Engineer: The target is a peptidoglycan binding-like domain-containing protein from Hyphomicrobiales: MAKILDFTDDQIFFTVTMGVGPGRANNRDDVTLVQYYLNLWISHESVAAERRQFGEGARQLLATDGIIGPKTKARIKMFELWMNDMDPKRRGDGCIDRMPNDRPGYQRADGSSGVCMIFYLNQYVVEFYEPVYGNLLNLTRRPDFPPRLRSLVNRYSARVA

The starting design is a 65-residue minibinder: SRVLELRREFFRKVLALVRRFYEERRRSGLDGFFSEEQREEIKALWKERNSALNEEIRKEERERQ

The two are predicted to dock like this:
Amino acid sequence: MAKILDFTDDQIFFTVTMGVGPGRANNRDDVTLVQYYLNLWISHESVAAERRQFGEGARQLLATDGIIGPKTKARIKMFELWMNDMDPKRRGDGCIDRMPNDRPGYQRADGSSGVCMIFYLNQYVVEFYEPVYGNLLNLTRRPDFPPRLRSLVNRYSARVA
Amino acid sequence: SRVLELRREFFRKVLALVRRFYEERRRSGLDGFFSEEQREEIKALWKERNSALNEEIRKEERERQ
């Protein structure tokens, strides 16, 4: 089951609880969130050149069905490659893991620190989708917001009411 | 475009802050997300970004007239 973390007094992040990718639990809410965030990423004009470099399949949006298949796995790797360009010390294993103890970072084997991929996805949406800067909960107003994630948002809204 | 380059620039800046904040918290043995002070630094960077983007957007609008 995916979850929401409070980031600031007026911003939240969506995150995974079990992880997505080869060998991960791939629960439907986690996979749906990752598919949706990857769709927001690939749709933005900031990655138009990367879409062309990644081939014809990169233009097709993922079904946000919560089922991890070859297209979703490939899209995760595409985002990892894009993030390597933005953060050169980053190299992923094709997985979007939970933030351990809600920490946004991890330590590599060589002792250096990195940022969790799910944090990168959230921060990308904050930085590039300006209408949501007030709060990522505003994603629920988009026609493309996945219905499967509604219960997560409803539980969060009830808790903070 | 210039707006897109600014967004990429600020994205890199916030990622650098996040890496530093994580390292500070790890070395101090602190758990959880970010401290209130670290969250305020990110909010300040977002305010700076919004100001820069708004100015560039106004500049581009003037050039189209």

Where does it sit?

Analyst: Its two helices and their connecting loop cover a hydrophobic surface with charged edges. Helix 1 lies on target Trp82, Met86, Val115, Phe119, Tyr120 and Tyr124. The loop reaches target Phe7 and Arg103, and helix 2 runs from target Asp9 to Glu127. All structures and binding changes here are computed predictions, not laboratory measurements. Residues are the binder's unless marked as the target's, and the reference is the best design so far.

Engineer: What does R8Y+R19H+G32A+R49L do?

Analyst: It is predicted to weaken binding greatly. The three arginines form salt bridges with target Glu50, Asp87 and Glu127, and none of their replacements is reliably positive. Losing those pairs may be responsible, but the variant has no dependable modelled position.

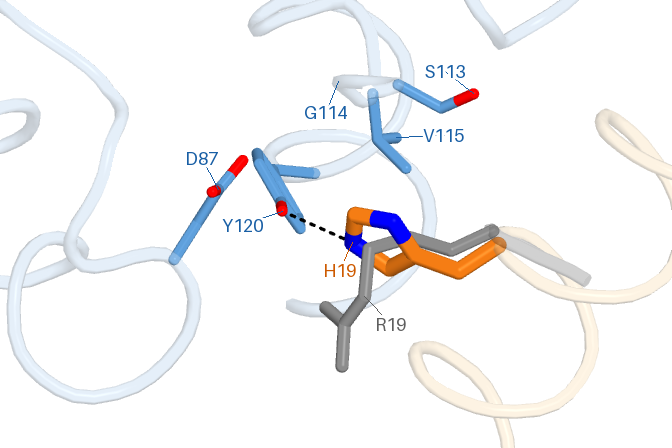
R19H near target Asp87 and Val115, with the old side chain gray, the new one orange and target residues blue. Throughout, dashed lines are the polar contacts of just the one model drawn; the discussion ignores those that don't recur across predictions.

Engineer: And L4A+R7Y+F34L+N50A?

Analyst: This scores far below the reference. Leu4 normally rests on target Glu45 and Ser46, Arg7 hydrogen-bonds to the target Glu127 backbone, and Phe34 covers target Phe7, Pro104 and Phe119. Smaller side chains at 4 and 34 could leave gaps, though the new placement is uncertain.

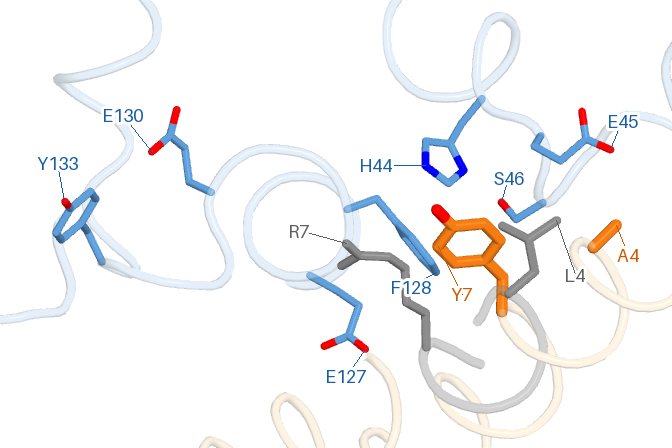
R7Y and L4A near target Glu45, Ser46, Glu127 and Phe128.

Engineer: How does R7K+L15I+F21L+Y22D fare?

Analyst: It is expected to enhance affinity and becomes the reference. In helix 1, Asp22 trades tyrosine's packing on target Arg103 for a salt bridge. Ile15 reaches target Val115, Phe119, Tyr120 and Gln123, where leucine meets only Tyr120. Lys7 loses arginine's backbone hydrogen bond, and position 21 stays off the interface. Charge pairing and fuller packing plausibly help, but neither is isolated.

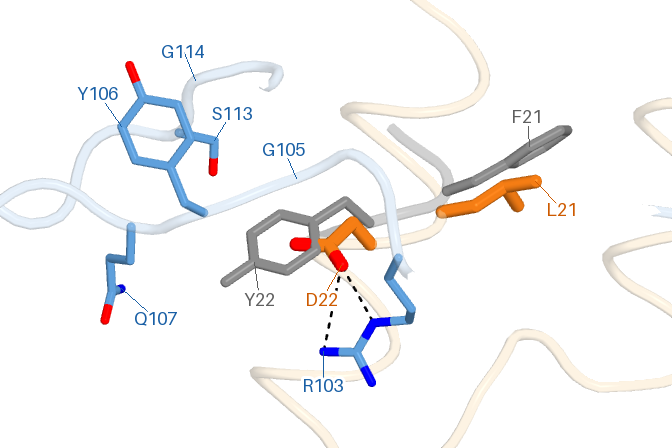
Y22D and F21L, with target Arg103, Gly105 and Tyr106.

Engineer: What about L4S+R12K+L30V+F34S?

Analyst: The calculation strongly disfavors it. Ser34 abandons phenylalanine's contacts with target Phe7 and Pro104, and Ser4 loses target Phe128, suggesting serine is too small and polar for these surfaces. Arg12's salt bridge to target Asp85 and Leu30's backbone hydrogen bond to target Arg103 also disappear.

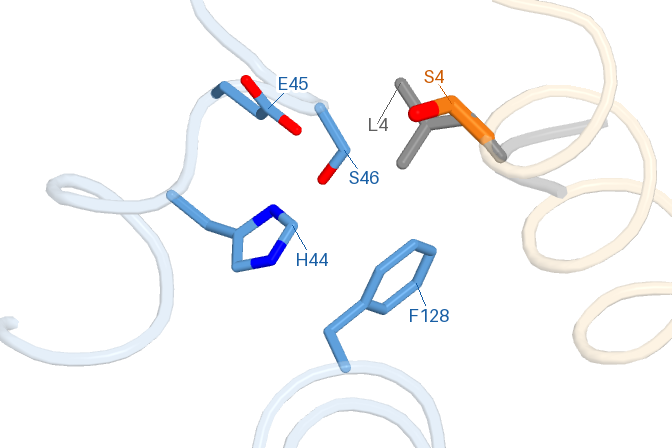
L4S near target Glu45 and Phe128.

Engineer: And D31N+R49N+N50D+L53H?

Analyst: That variant scores below the reference. In helix 2, Arg49 pairs with target Glu127 and hydrogen-bonds to the nearby target backbone, whereas the shorter, neutral Asn49 only hydrogen-bonds to Glu127. Asp50 mostly loses target Val132. New hydrogen bonds from His53 to target Glu127 and from Asn31's backbone to target Asn101 apparently fail to compensate.

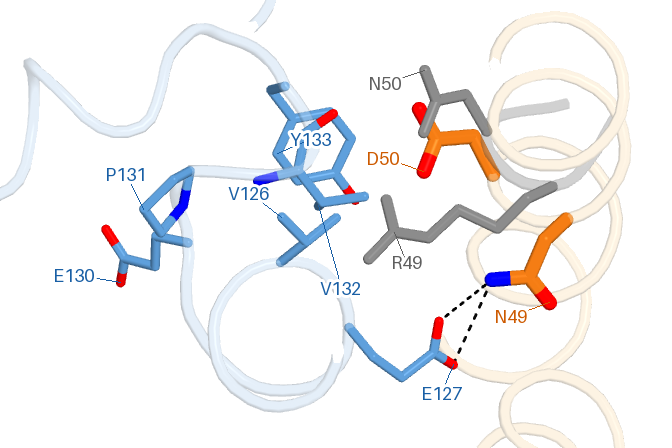
R49N and N50D near target Glu127, Pro131 and Val132.

Engineer: What happens with V18W+F33R+K47L+N50F?

Analyst: It is expected to be a much weaker binder. Arg33 loses the loop phenylalanine's packing on target Phe7 and Asp102, and Phe50 leaves target Val132. Trp18 keeps target Phe119 but exchanges Pro104 for Phe7, while position 47 remains out of contact. Replacing an aromatic ring with a charge beside target Phe7 may be costly.

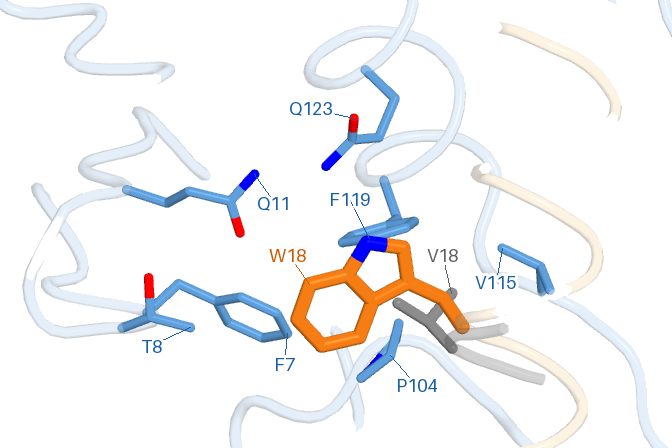
V18W near target Phe7, Pro104 and Phe119.

Engineer: How about L4M+I15E+G32N+R49L?

Analyst: This is expected to reduce affinity sharply. No reliable complex emerges, so the explanation is tentative: Glu15 would put a charge against target Val115 and Phe119, and Leu49 cannot reproduce arginine's salt bridge or hydrogen bonds.

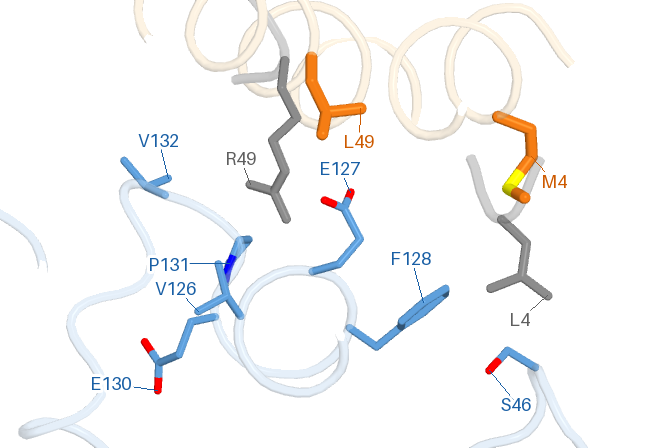
R49L and L4M overlaid on the reference pose, with target Ser46, Glu127 and Phe128.

Engineer: And K7Q+F10M+R25Y+R49K?

Analyst: It scores far below the reference. Lys49 retains the salt bridge to target Glu127 and the bond to Pro131, but loses those to the target Val126 and Glu127 backbones, so arginine's branched tip may matter beyond its charge. Yet Gln7 gains a hydrogen bond and Tyr25 removes a repulsion with target Arg103, so the contacts explain the drop poorly.

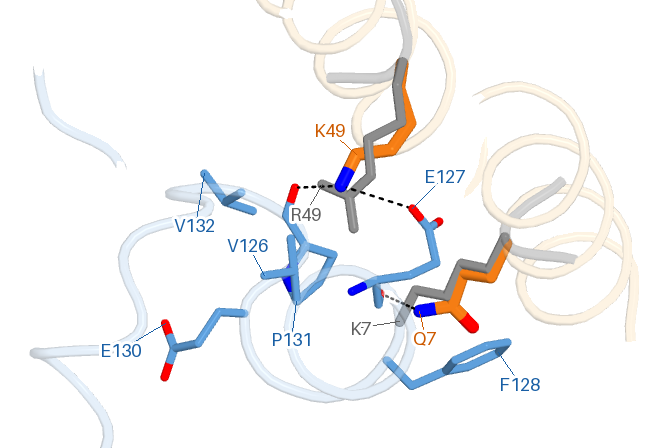
R49K and K7Q near target Val126, Glu127 and Pro131.

Engineer: What comes of R12Y+I15V+R25Y+G32E?

Analyst: These substitutions are predicted to weaken binding substantially. The shorter Val15 touches target Met86 but loses Phe119, and Tyr12 keeps target Met86 without arginine's salt bridge. Glu32 finds no lasting partner, and Leu30's backbone bond to target Arg103 goes. Altered packing and a looser loop could both contribute.

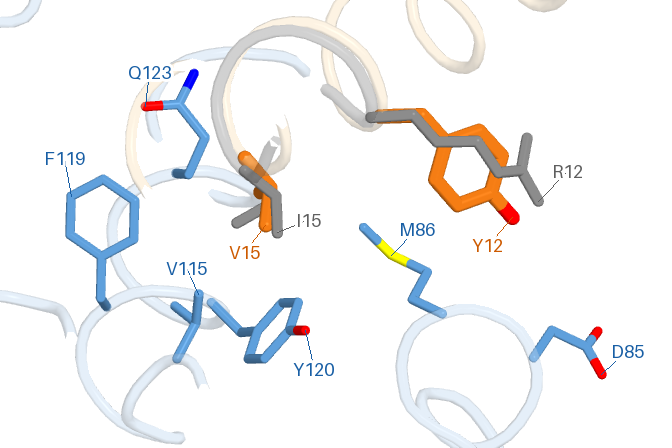
I15V and R12Y near target Asp85, Met86 and Phe119.

Engineer: And K7R+F11Q+R19E+L30F?

Analyst: The variant is heavily disfavored by the calculation. Phe11 nestles among target Trp82, Met86, Tyr120, Gln123 and Tyr124, but polar Gln11 keeps only Tyr124, and the binder shifts. Arg7 and Glu19 form salt bridges with target Glu127 and Arg108, which seem a poor exchange for that packing.

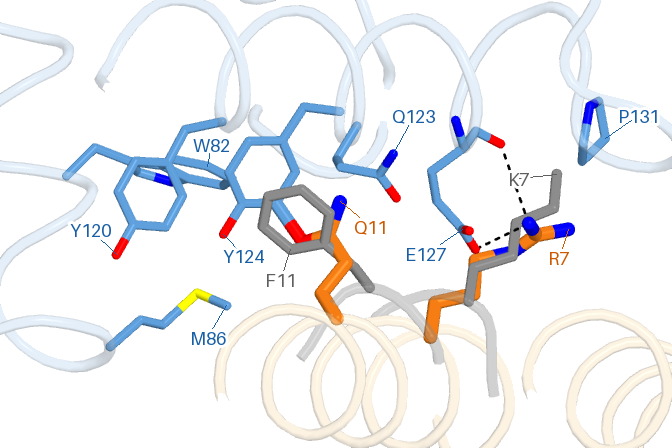
F11Q and K7R near target Trp82, Tyr124 and Glu127.

Engineer: What does D22Q+E23L+R25D+L30R give?

Analyst: A much weaker binder is expected. The salt bridge to target Arg103 moves from position 22 to Asp25, while Gln22 offers a hydrogen bond instead. Arg30 loses the loop's backbone bond to that same arginine. Where the acid sits may matter, although the loop substitution could also be responsible.

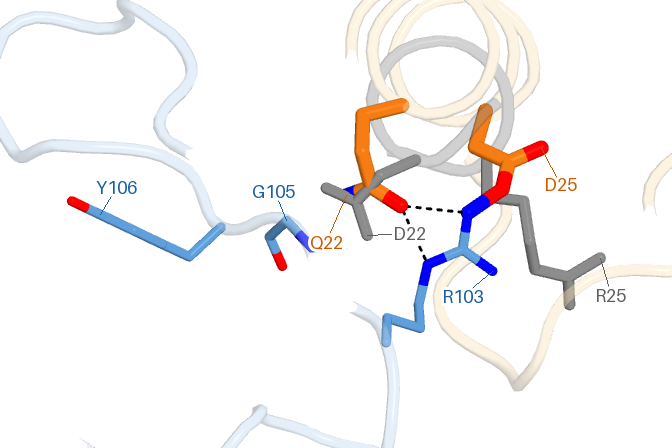
D22Q and R25D near target Arg103 and Gly105.

Engineer: How does F11H+D22T+R25H+W46F compare?

Analyst: It scores far below the reference. The smaller, more polar His11 loses target Trp82 and Tyr120, Thr22 gives up the salt bridge, and Phe46 loses tryptophan's contacts with target Phe7 and Thr8. His25 hydrogen-bonds to target Arg103, apparently too little to offset losses on both helices.

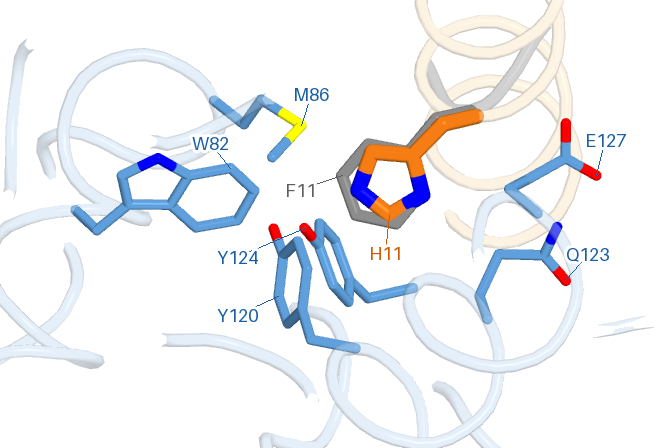
F11H near target Trp82, Met86, Tyr120 and Tyr124.

Engineer: And K7L+D22N+E23S+R39S?

Analyst: This is expected to reduce affinity greatly. Asn22 lacks the charge that pairs with target Arg103, and Ser39 is probably too short to reach target Thr8 as arginine does. The variant's placement is too uncertain to confirm either idea.

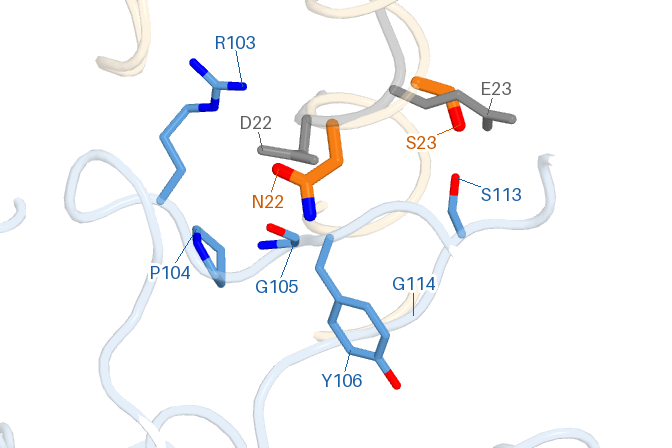
D22N and E23S overlaid on the reference pose, near target Arg103 and Ser113.

Engineer: What about K7L+R12K+I15H+R19L?

Analyst: The calculation disfavors it by a wide margin. His15 hydrogen-bonds to target Tyr120 but loses Phe119 and Gln123, suggesting a polar ring suits this patch less than isoleucine. Leu19 gives up arginine's hydrogen bond to target Tyr120, Lys12 loses the target Asp85 salt bridge, and Leu7 leaves target Glu127 and Phe128 for Ser46.

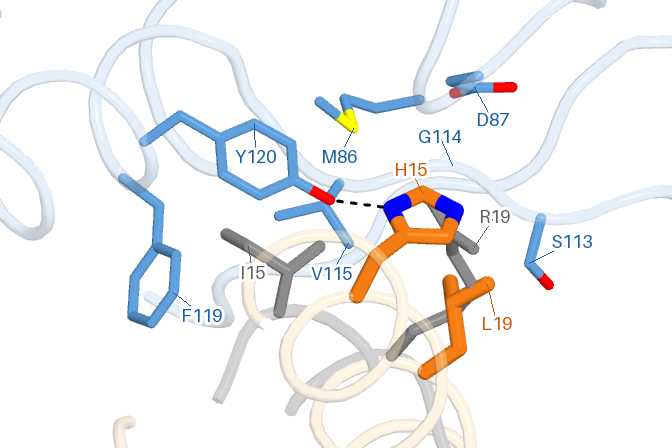
R19L and I15H near target Asp87, Val115, Phe119 and Tyr120.

Engineer: And K7G+F11A+V14S+D22Q?

Analyst: It is predicted to weaken binding severely. The binder docks differently: Ala11 sits on target Phe7, Ser14 moves from target Gln123 to Glu127, and Gln22 lands on target Pro131. Losing the large ring and the acid together probably removes what positions helix 1.

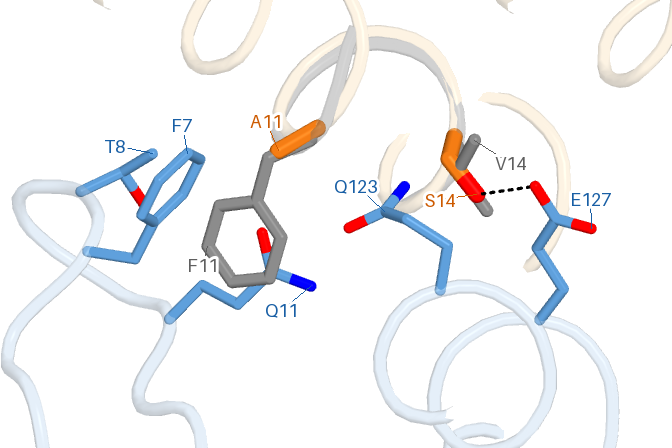
F11A and V14S near target Phe7 and Glu127, with the old binder overlaid on the new pose.

Engineer: How does L4N+R19Q+E23L+R39S do?

Analyst: It is expected to be a weaker binder. Gln19 keeps target Val115 but loses Ser113 and the hydrogen bond to Tyr120, and Ser39 only grazes target Thr8. Asn4 gains a hydrogen bond to target Glu45, which may not repay the lost reach of the arginines.

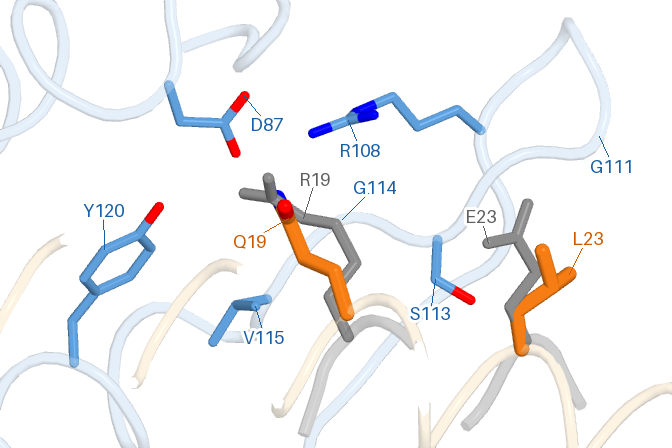
R19Q and E23L near target Ser113, Val115 and Tyr120.

Engineer: And R12L+A16E+G32D+W46Y?

Analyst: This is predicted to strengthen binding and becomes the reference. In helix 2, Tyr46 keeps tryptophan's contact with target Phe7 and trades target Thr8 and Gln11 for a hydrogen bond to Gln123. Asp32's backbone bonds to target Arg103, which glycine only brushes. Leu12 stays on target Met86 without the salt bridge, and Glu16 has no lasting contact. The new hydrogen bonds may explain the gain, though no substitution is tested alone.

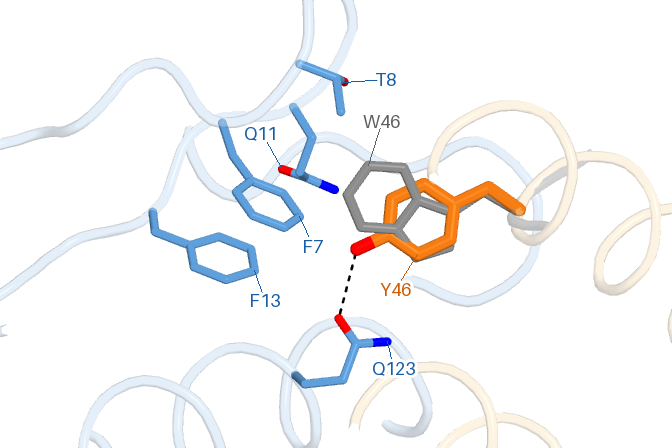
W46Y near target Phe7, Gln11 and Gln123.

Engineer: What does I15V+E16Y+D22N+I57M do?

Analyst: It scores far below the new reference. Val15 keeps target Tyr120 but loses Val115 and Phe119. Asn22 exchanges the target Arg103 salt bridge for a hydrogen bond to the target Gly114 backbone. Tyr16 and Met57 hardly meet the target, so the lost methyl group and charge are the likelier causes.

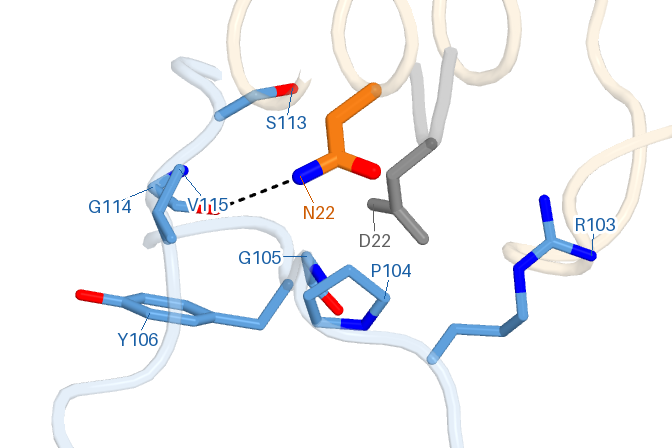
D22N near target Arg103, Gly105 and Gly114.

Engineer: And K7H+I15H+V18L+F33L?

Analyst: These substitutions are expected to reduce affinity markedly. Ile15 and Val18 normally share target Val115 and Phe119, while Phe33 lies against target Phe7. Changing their shape or polarity could spoil that fit, but there is no trustworthy pose to show how.

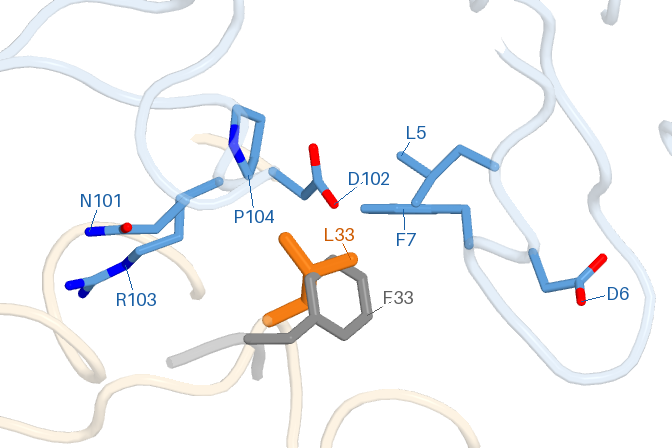
F33L near target Phe7, Asp102 and Pro104.

Engineer: Which design is best overall?

Analyst: The one combining R7K+L15I+F21L+Y22D with R12L+A16E+G32D+W46Y, which scores far above the start and has a confidently predicted interface: SRVLELKREFFLKVIELVRRLDEERRRSGLDDFFSEEQREEIKALYKERNSALNEEIRKEERERQ

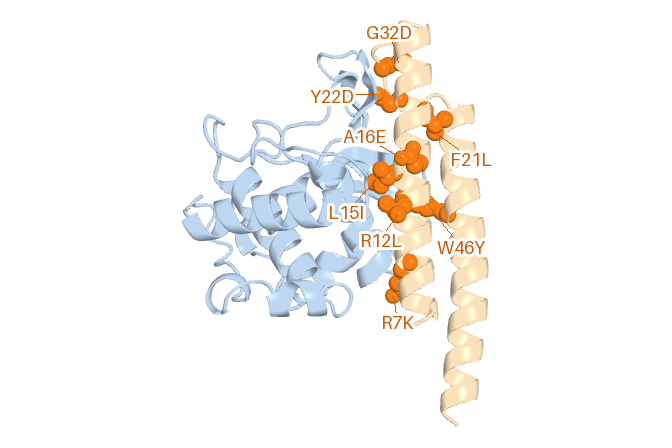
The final complex, with the target pale blue, the binder pale orange and side chains that differ from the start as orange spheres.

Engineer: What does this target want from a binder?

Analyst: The substitutions come in groups, so each preference is an inference. The predictions favor a hydrophobic face on helix 1: Phe11 among target Trp82, Met86, Tyr120 and Tyr124, with Val14, Ile15 and Val18 around target Phe119. At target Arg103 they favor an acid at 22 and backbone hydrogen bonds from loop positions 30 and 32, with Phe33 and Phe34 covering target Phe7 and Pro104. They also favor Tyr46, whose ring packs while its hydroxyl can hydrogen-bond, and long, positive Arg19 and Arg49 opposite target Asp87 and Glu127.

They disfavor variants with smaller or polar residues at 11 or 15, or that neutralize Asp22, remove the loop's aromatic rings, or replace Arg19 or Arg49. Extra polar contacts elsewhere do not appear to make up for those losses.